Fitting a minibinder to a Kazal-like domain-containing protein

This site asks a binder to handle several kinds of chemistry at once. The target, a Kazal-like domain-containing protein from Euteleosteomorpha, presents a greasy helix beside loops that mix hydrophobic side chains with lysines and exposed backbone. A partner has to cover the nonpolar surface without leaving polar groups stranded away from water. All structures and binding outcomes here are computed predictions, and none comes from an experiment.

Target sequence: MPGKPTFFLLLIISCLSNVQGANFKKPACYNYQQPGCPFHFEPVCGSNGVTYTNECVLCDTVRETRKKILIVKHGPC

Starting binder, 77 residues: GAMEKVFKLAEKYVEKVESPEGAEAITITGTTAGQQIIQQIKDDGDDPDDYADAIVDIVKMILDKLLEAIKAAEKSS

The two are predicted to dock like this:
């Protein structure tokens, strides 16, 4: 029977596999400098734990707060 | 920089577990995830120091899930 070190190694691998699959990305805010956001429903999850309706809305938040936010996955958090 | 903040975060999580193996898993996962995210930012042509807080927030999400799993395992022992 595998011991405790094997169990914790599997936990490490599982967590790190999620990092690889998430493809943490800088939002393409250069593309959203026009007035108004498109109203596409394409939710994204920000590194701050907030779900945004789409990437444009996330970029509006970046401009308003001056805080850099990465996209951690497509879809809601 | 970003990795210094990641190390400090990992130390706080290590204080929350009972087992040395769990503490090691937290440290390895946190530092490796941080380095992988940093490398993804560099590969995109960006400066990881501009995203230090976002990197820490992502690692925190990862370590929250890992801590939950470790605590569940400790409860079963």
């Amino acid at each position: 029977m595998p011991g405790k070190p094997t169990f914790f190694l599997l936990l490490i691998i599982s967590c790190l596999s999620n990092v690889q699959g998430a493809n943490f990305k800088k939002p393409a805010c250069y593309n959203y400098q026009q007035p108004g956001c498109p109203f596409h429903f394409e939710p994204v999850c920000g590194s701050n734990g907030v779900t945004y309706t789409n990437e444009c809305v996330l970029c509006d938040t970046v401009r308003e707060t001056r805080k850099k936010i990465l996209i951690v996955k497509h879809g809601p958090c | 920089g970003a990795m210094e903040k990641v190390f400090k975060l990992a130390e706080k999580y290590v204080e929350k577990v009972e087992s040395p193996e769990g503490a090691e898993a937290i440290t390895i996962t946190g530092t490796t995830a941080g380095q992988q995210i940093i490398q993804q930012i560099k590969d995109d042509g960006d400066d990881p120091d501009d995203y230090a807080d976002a990197i820490v927030d992502i690692v925190k999400m990862i370590l929250d899930k890992l801590l939950e799993a470790i605590k569940a395992a400790e409860k079963s022992s």

The binder meets the target with its second and third helices and the loop between them. Each candidate is made from the running best and compared with it, beginning with the starting design.

T32V+M61R leaves predicted binding unchanged. On helix 2, Val32 touches target Leu16 just as threonine does. On helix 3, Arg61 exchanges methionine's packing against target Ser47 for a hydrogen bond to that residue's backbone. An added hydrogen bond need not be a net gain, and the pair is set aside.

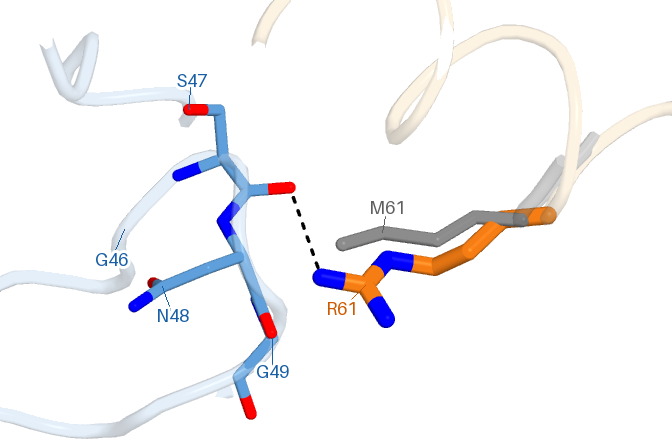
M61R near target Ser47 and Asn48, with the old side chain in gray, the new one in orange and target residues in blue. Only one of the repeated predictions is pictured each time, with dashes for its possible hydrogen bonds; the text goes by what most predictions agree on, which may be fewer bonds.

I37H is disfavored by the calculation and dropped. This helix 2 position lies against target Phe24 with either side chain, and binder Thr29 gains a contact with target Leu16. The likely cost is that a polar imidazole suits the phenyl ring's surroundings less well than isoleucine does.

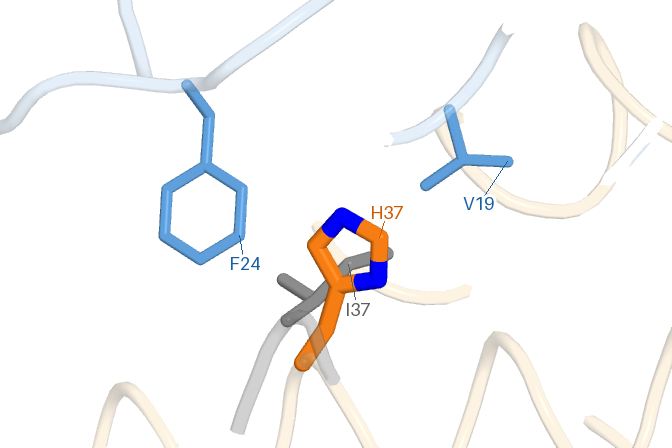
I37H with target Val19 and Phe24.

With E21L+I62L, predicted binding stays about level. Leu21 in helix 2 keeps glutamate's contact with target Phe8 and adds Lys4 and Pro5, while Leu62 in helix 3 reaches target Cys15 as well as Val19. The wider coverage brings no evident benefit, so neither substitution is kept.

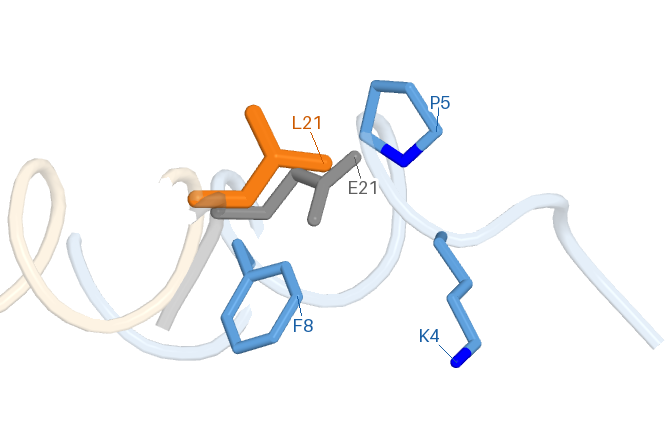
E21L beside target Lys4, Pro5 and Phe8.

I58Y makes no appreciable difference in silico. From helix 3, isoleucine touches target Phe24, Ser47 and Val72, and tyrosine retains Phe24 and Val72. There seems to be room for a ring here, but the starting design remains the running best.

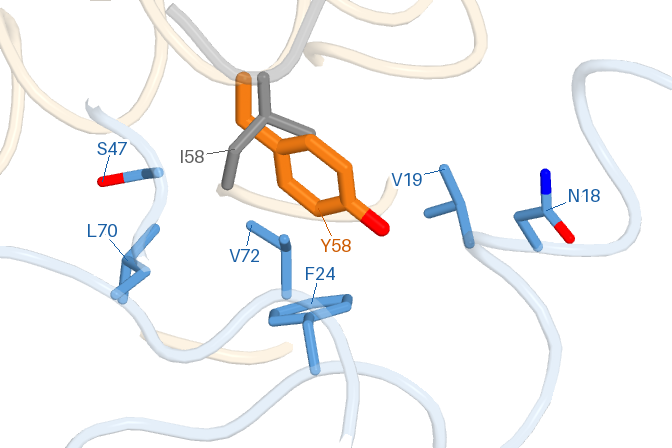
I58Y among target Phe24, Ser47, Leu70 and Val72.

I41M+D46L outperforms the starting design in silico and becomes the running best. Met41 in helix 2 takes over isoleucine's contact with target Leu70. In the loop, Leu46 still rests against target Lys26 but gives up aspartate's salt bridge. Elsewhere, binder Gln40 gains a hydrogen bond to the backbone of target Ala22, and binder Tyr51 loses touch with Lys26. Leucine may suit the lysine's hydrocarbon stem, or flexible methionine may settle more comfortably, but their contributions cannot be separated.

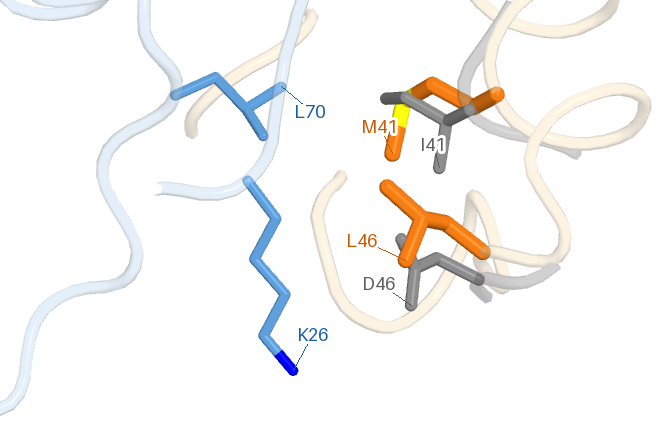
I41M+D46L with target Lys26 and Leu70.

Y51Q reduces predicted binding and is not kept. Tyrosine on helix 3 spans target Lys68 and Leu70, whereas glutamine reaches only Leu70. Although some contacts appear elsewhere, binder Gln40 loses its hydrogen bond to target Phe24, and binder Ile62 leaves target Val19. The broad ring probably provides a packing surface that an amide cannot.

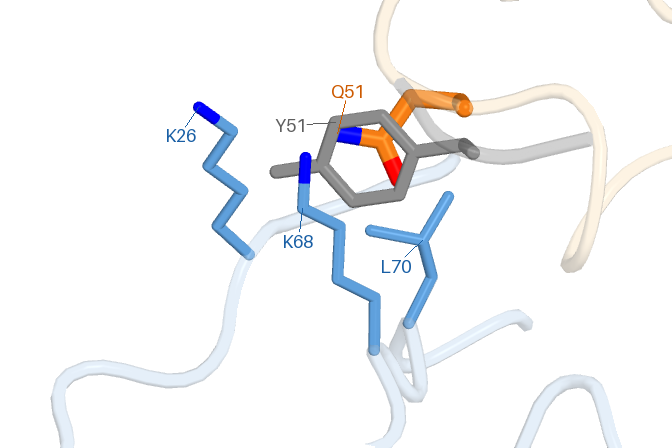
Y51Q beside target Lys26, Lys68 and Leu70.

The calculation favors D44Q, which joins the running best. Aspartate at this helix 2 position only grazes target Phe24, while glutamine hydrogen-bonds to its backbone, and binder Met41 now packs against Phe24 too. Glutamine is longer by a methylene and can donate as well as accept a hydrogen bond, which plausibly lets it engage this exposed stretch of main chain.

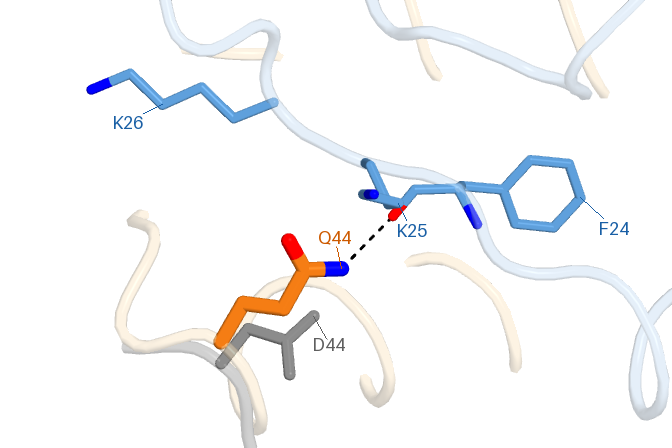
D44Q with target Phe24, Lys25 and Lys26.

A25V+Q44I underperforms in silico and is discarded. Val25 in helix 2 meets the same target residues as alanine, Phe8 and Ile12. Ile44 cannot make glutamine's hydrogen bond and hardly reaches target Phe24. Binder Gln40 also loses its bonds to the target backbone at Ala22 and Phe24, and binder Met41 parts from Phe24. These losses point toward position 44, although crowding by valine cannot be excluded.

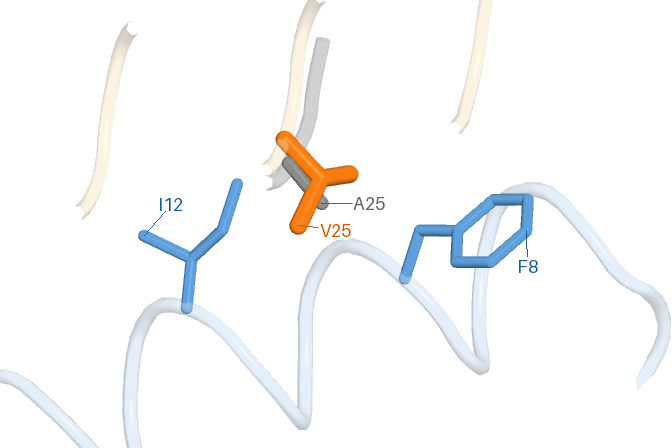
A25V beside target Phe8 and Ile12.

Predicted binding is unchanged by T32L. Leucine sits against target Leu16, as threonine and valine do, which suggests that extra hydrocarbon earns little at this spot on helix 2. The binder keeps Thr32.

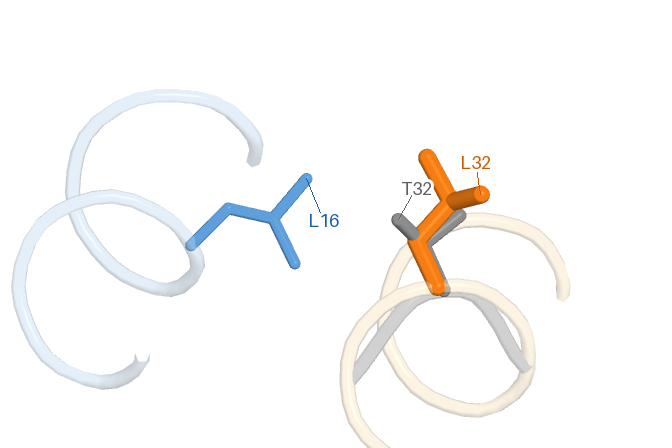
T32L with target Leu16.

Q36G+A54G is strongly disfavored by the calculation and goes no further. In the running best, Gln36 on helix 2 contacts target Val19, and Ala54 on helix 3 contacts target Leu70. The candidate cannot be placed reliably on the target, so its contacts are unknown. Glycine removes side-chain packing and tends to destabilize helices, and either effect, at either position, could be responsible.

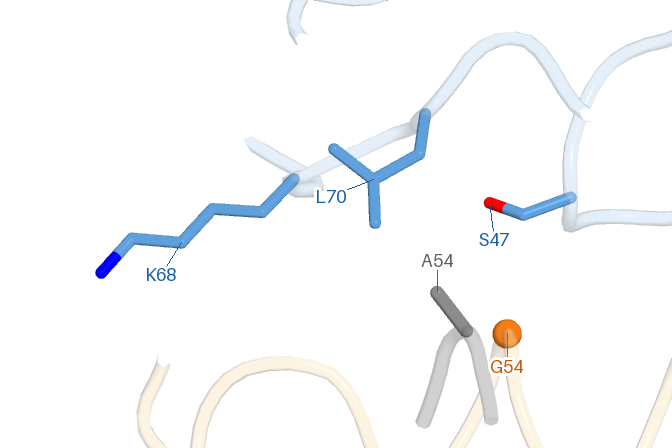
A54G near target Ser47, Lys68 and Leu70.

I58L lowers predicted binding, so Ile58 stays. Leucine holds on to target Phe24 and Ser47 but misses Val72. Nearby contacts shift as well, with binder Gln40 losing its backbone hydrogen bonds and binder Leu46 replacing Met41 against target Leu70. Since the tolerated tyrosine does reach Val72, shape and reach may matter more here than hydrophobicity alone.

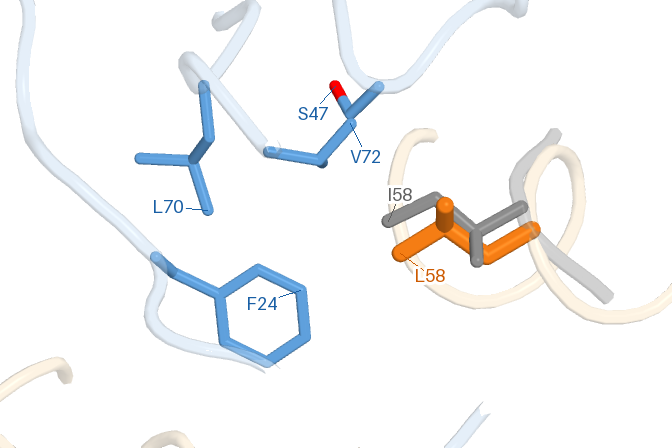
I58L among target Phe24, Ser47, Leu70 and Val72.

M41F underperforms by a wide margin in silico and is rejected. Methionine touches both target Phe24 and Leu70, but phenylalanine touches only Leu70. Binder Gln40 loses its bond to Phe24, and target Val72 loses binder Ile58 while gaining binder Met61. A rigid ring probably cannot follow the path of the flexible thioether chain and disturbs its neighbors.

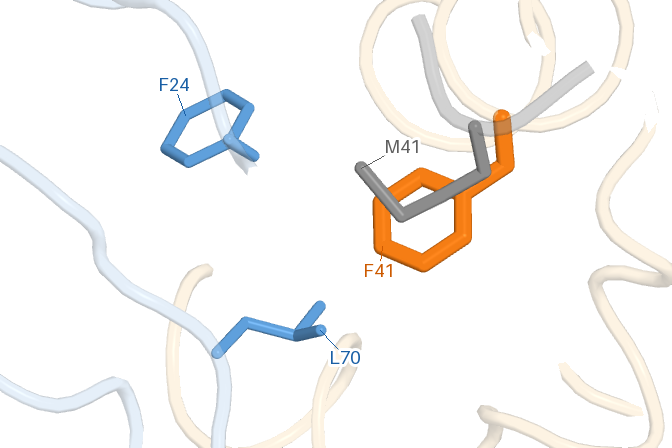
M41F with target Phe24 and Leu70.

With A73F, predicted binding is improved, and the substitution is carried forward. Alanine on helix 3 touches only target Phe7, whereas phenylalanine lies against Lys4, Phe7 and Phe8. Binder Glu21 also gains a salt bridge with target Lys4. The ring appears to fill open space beside the aromatic face of the target helix.

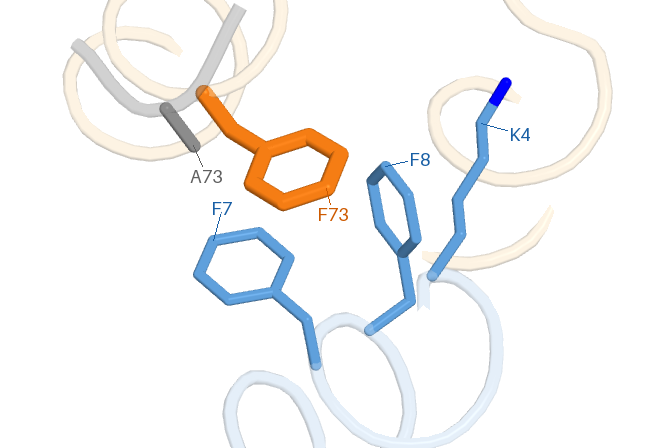
A73F beside target Lys4, Phe7 and Phe8.

The calculation disfavors I58V+L66Q, leaving the running best as it is. The shorter Val58 loses target Val72, echoing leucine at this position, and binder Met41 loses target Phe24. Gln66 on helix 3 still meets target Leu11 and Cys15, but sets a polar amide against nonpolar side chains. Either substitution could account for the decline.

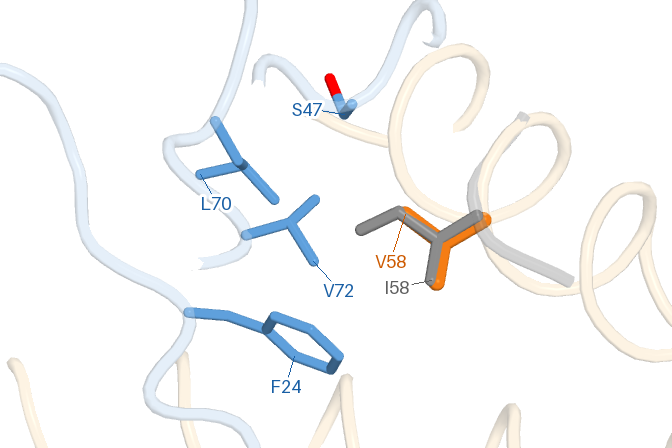
I58V among target Phe24, Ser47, Leu70 and Val72.

Q36H+L66I performs about as well as the running best in silico and is not adopted. His36 keeps the contact with target Val19 and adds Gln20, while Ile66 preserves leucine's packing on target Leu11 and Cys15. Binder Ala33 and Ile70 gain contacts, but binder Gln40 stops packing against target Phe24, so gains and losses may cancel.

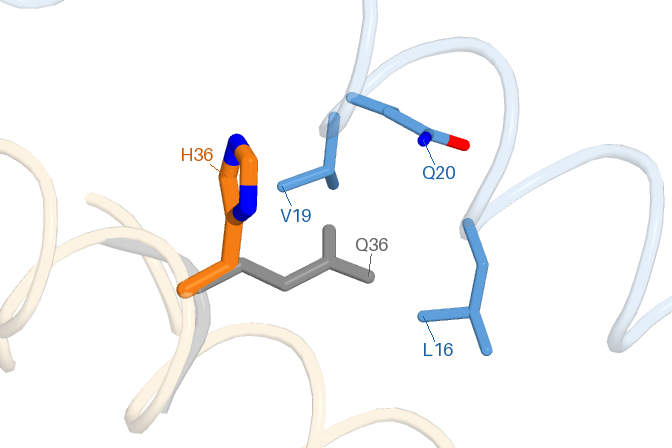
Q36H near target Leu16, Val19 and Gln20.

Y51Q, now made in a binder carrying Gln44 and Phe73, sharply reduces predicted binding and is dropped. Here tyrosine covers target Lys26, Lys68 and Leu70, and glutamine again keeps only Leu70. Binder Gln40 trades its bonds to the target backbone at Ala22 and Phe24 for one at Val19. The penalty may be larger than before because the ring now also packs against Lys26 and has more to lose.

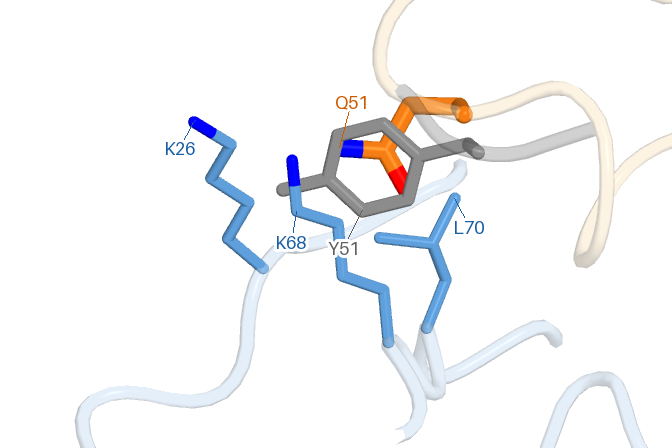
Y51Q with target Lys26, Lys68 and Leu70.

The best design overall is I41M+D44Q+D46L+A73F. It far outperforms the starting design in silico, and its interface is predicted with confidence.

Final sequence: GAMEKVFKLAEKYVEKVESPEGAEAITITGTTAGQQIIQQMKDQGLDPDDYADAIVDIVKMILDKLLEAIKAFEKSS

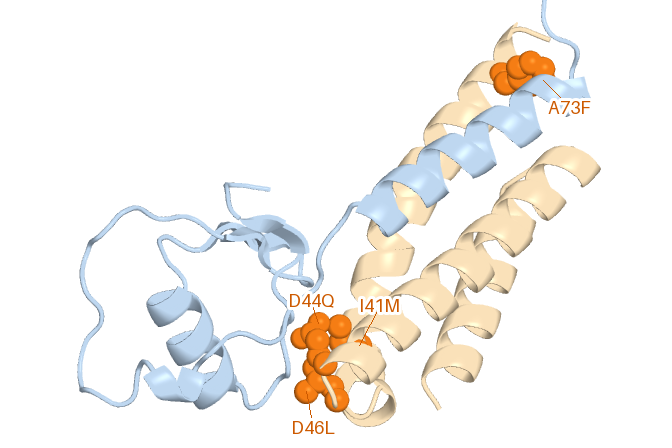
The final complex, with the target in pale blue, the binder in pale orange and the side chains of I41M+D44Q+D46L+A73F as orange spheres.

Along the target helix, the predictions favor nonpolar cover, with an aromatic ring at binder position 73 against target Phe7 and Phe8 and, less certainly, an aliphatic residue at 66 against target Leu11 and Cys15. Around target Phe24, Leu70 and Val72, they favor closely fitted binder side chains: nonpolar Ile37, flexible Met41, a residue such as Ile58 that reaches Val72, and the broad ring of Tyr51, which also lies against target Lys26 and Lys68. Binder Leu46 is favored together with Met41, though never tested alone. The exposed target backbone at Ala22 and Phe24 calls for hydrogen-bonding partners, supplied by binder Gln40 and Gln44.

The predictions argue against histidine at binder position 37, phenylalanine at 41, glutamine at 51 and leucine at 58, and against putting glycine at both 36 and 54. They also counsel watching the neighbors of any substitution, because many of the disfavored candidates break a hydrogen bond made by binder Gln40 without changing that residue at all.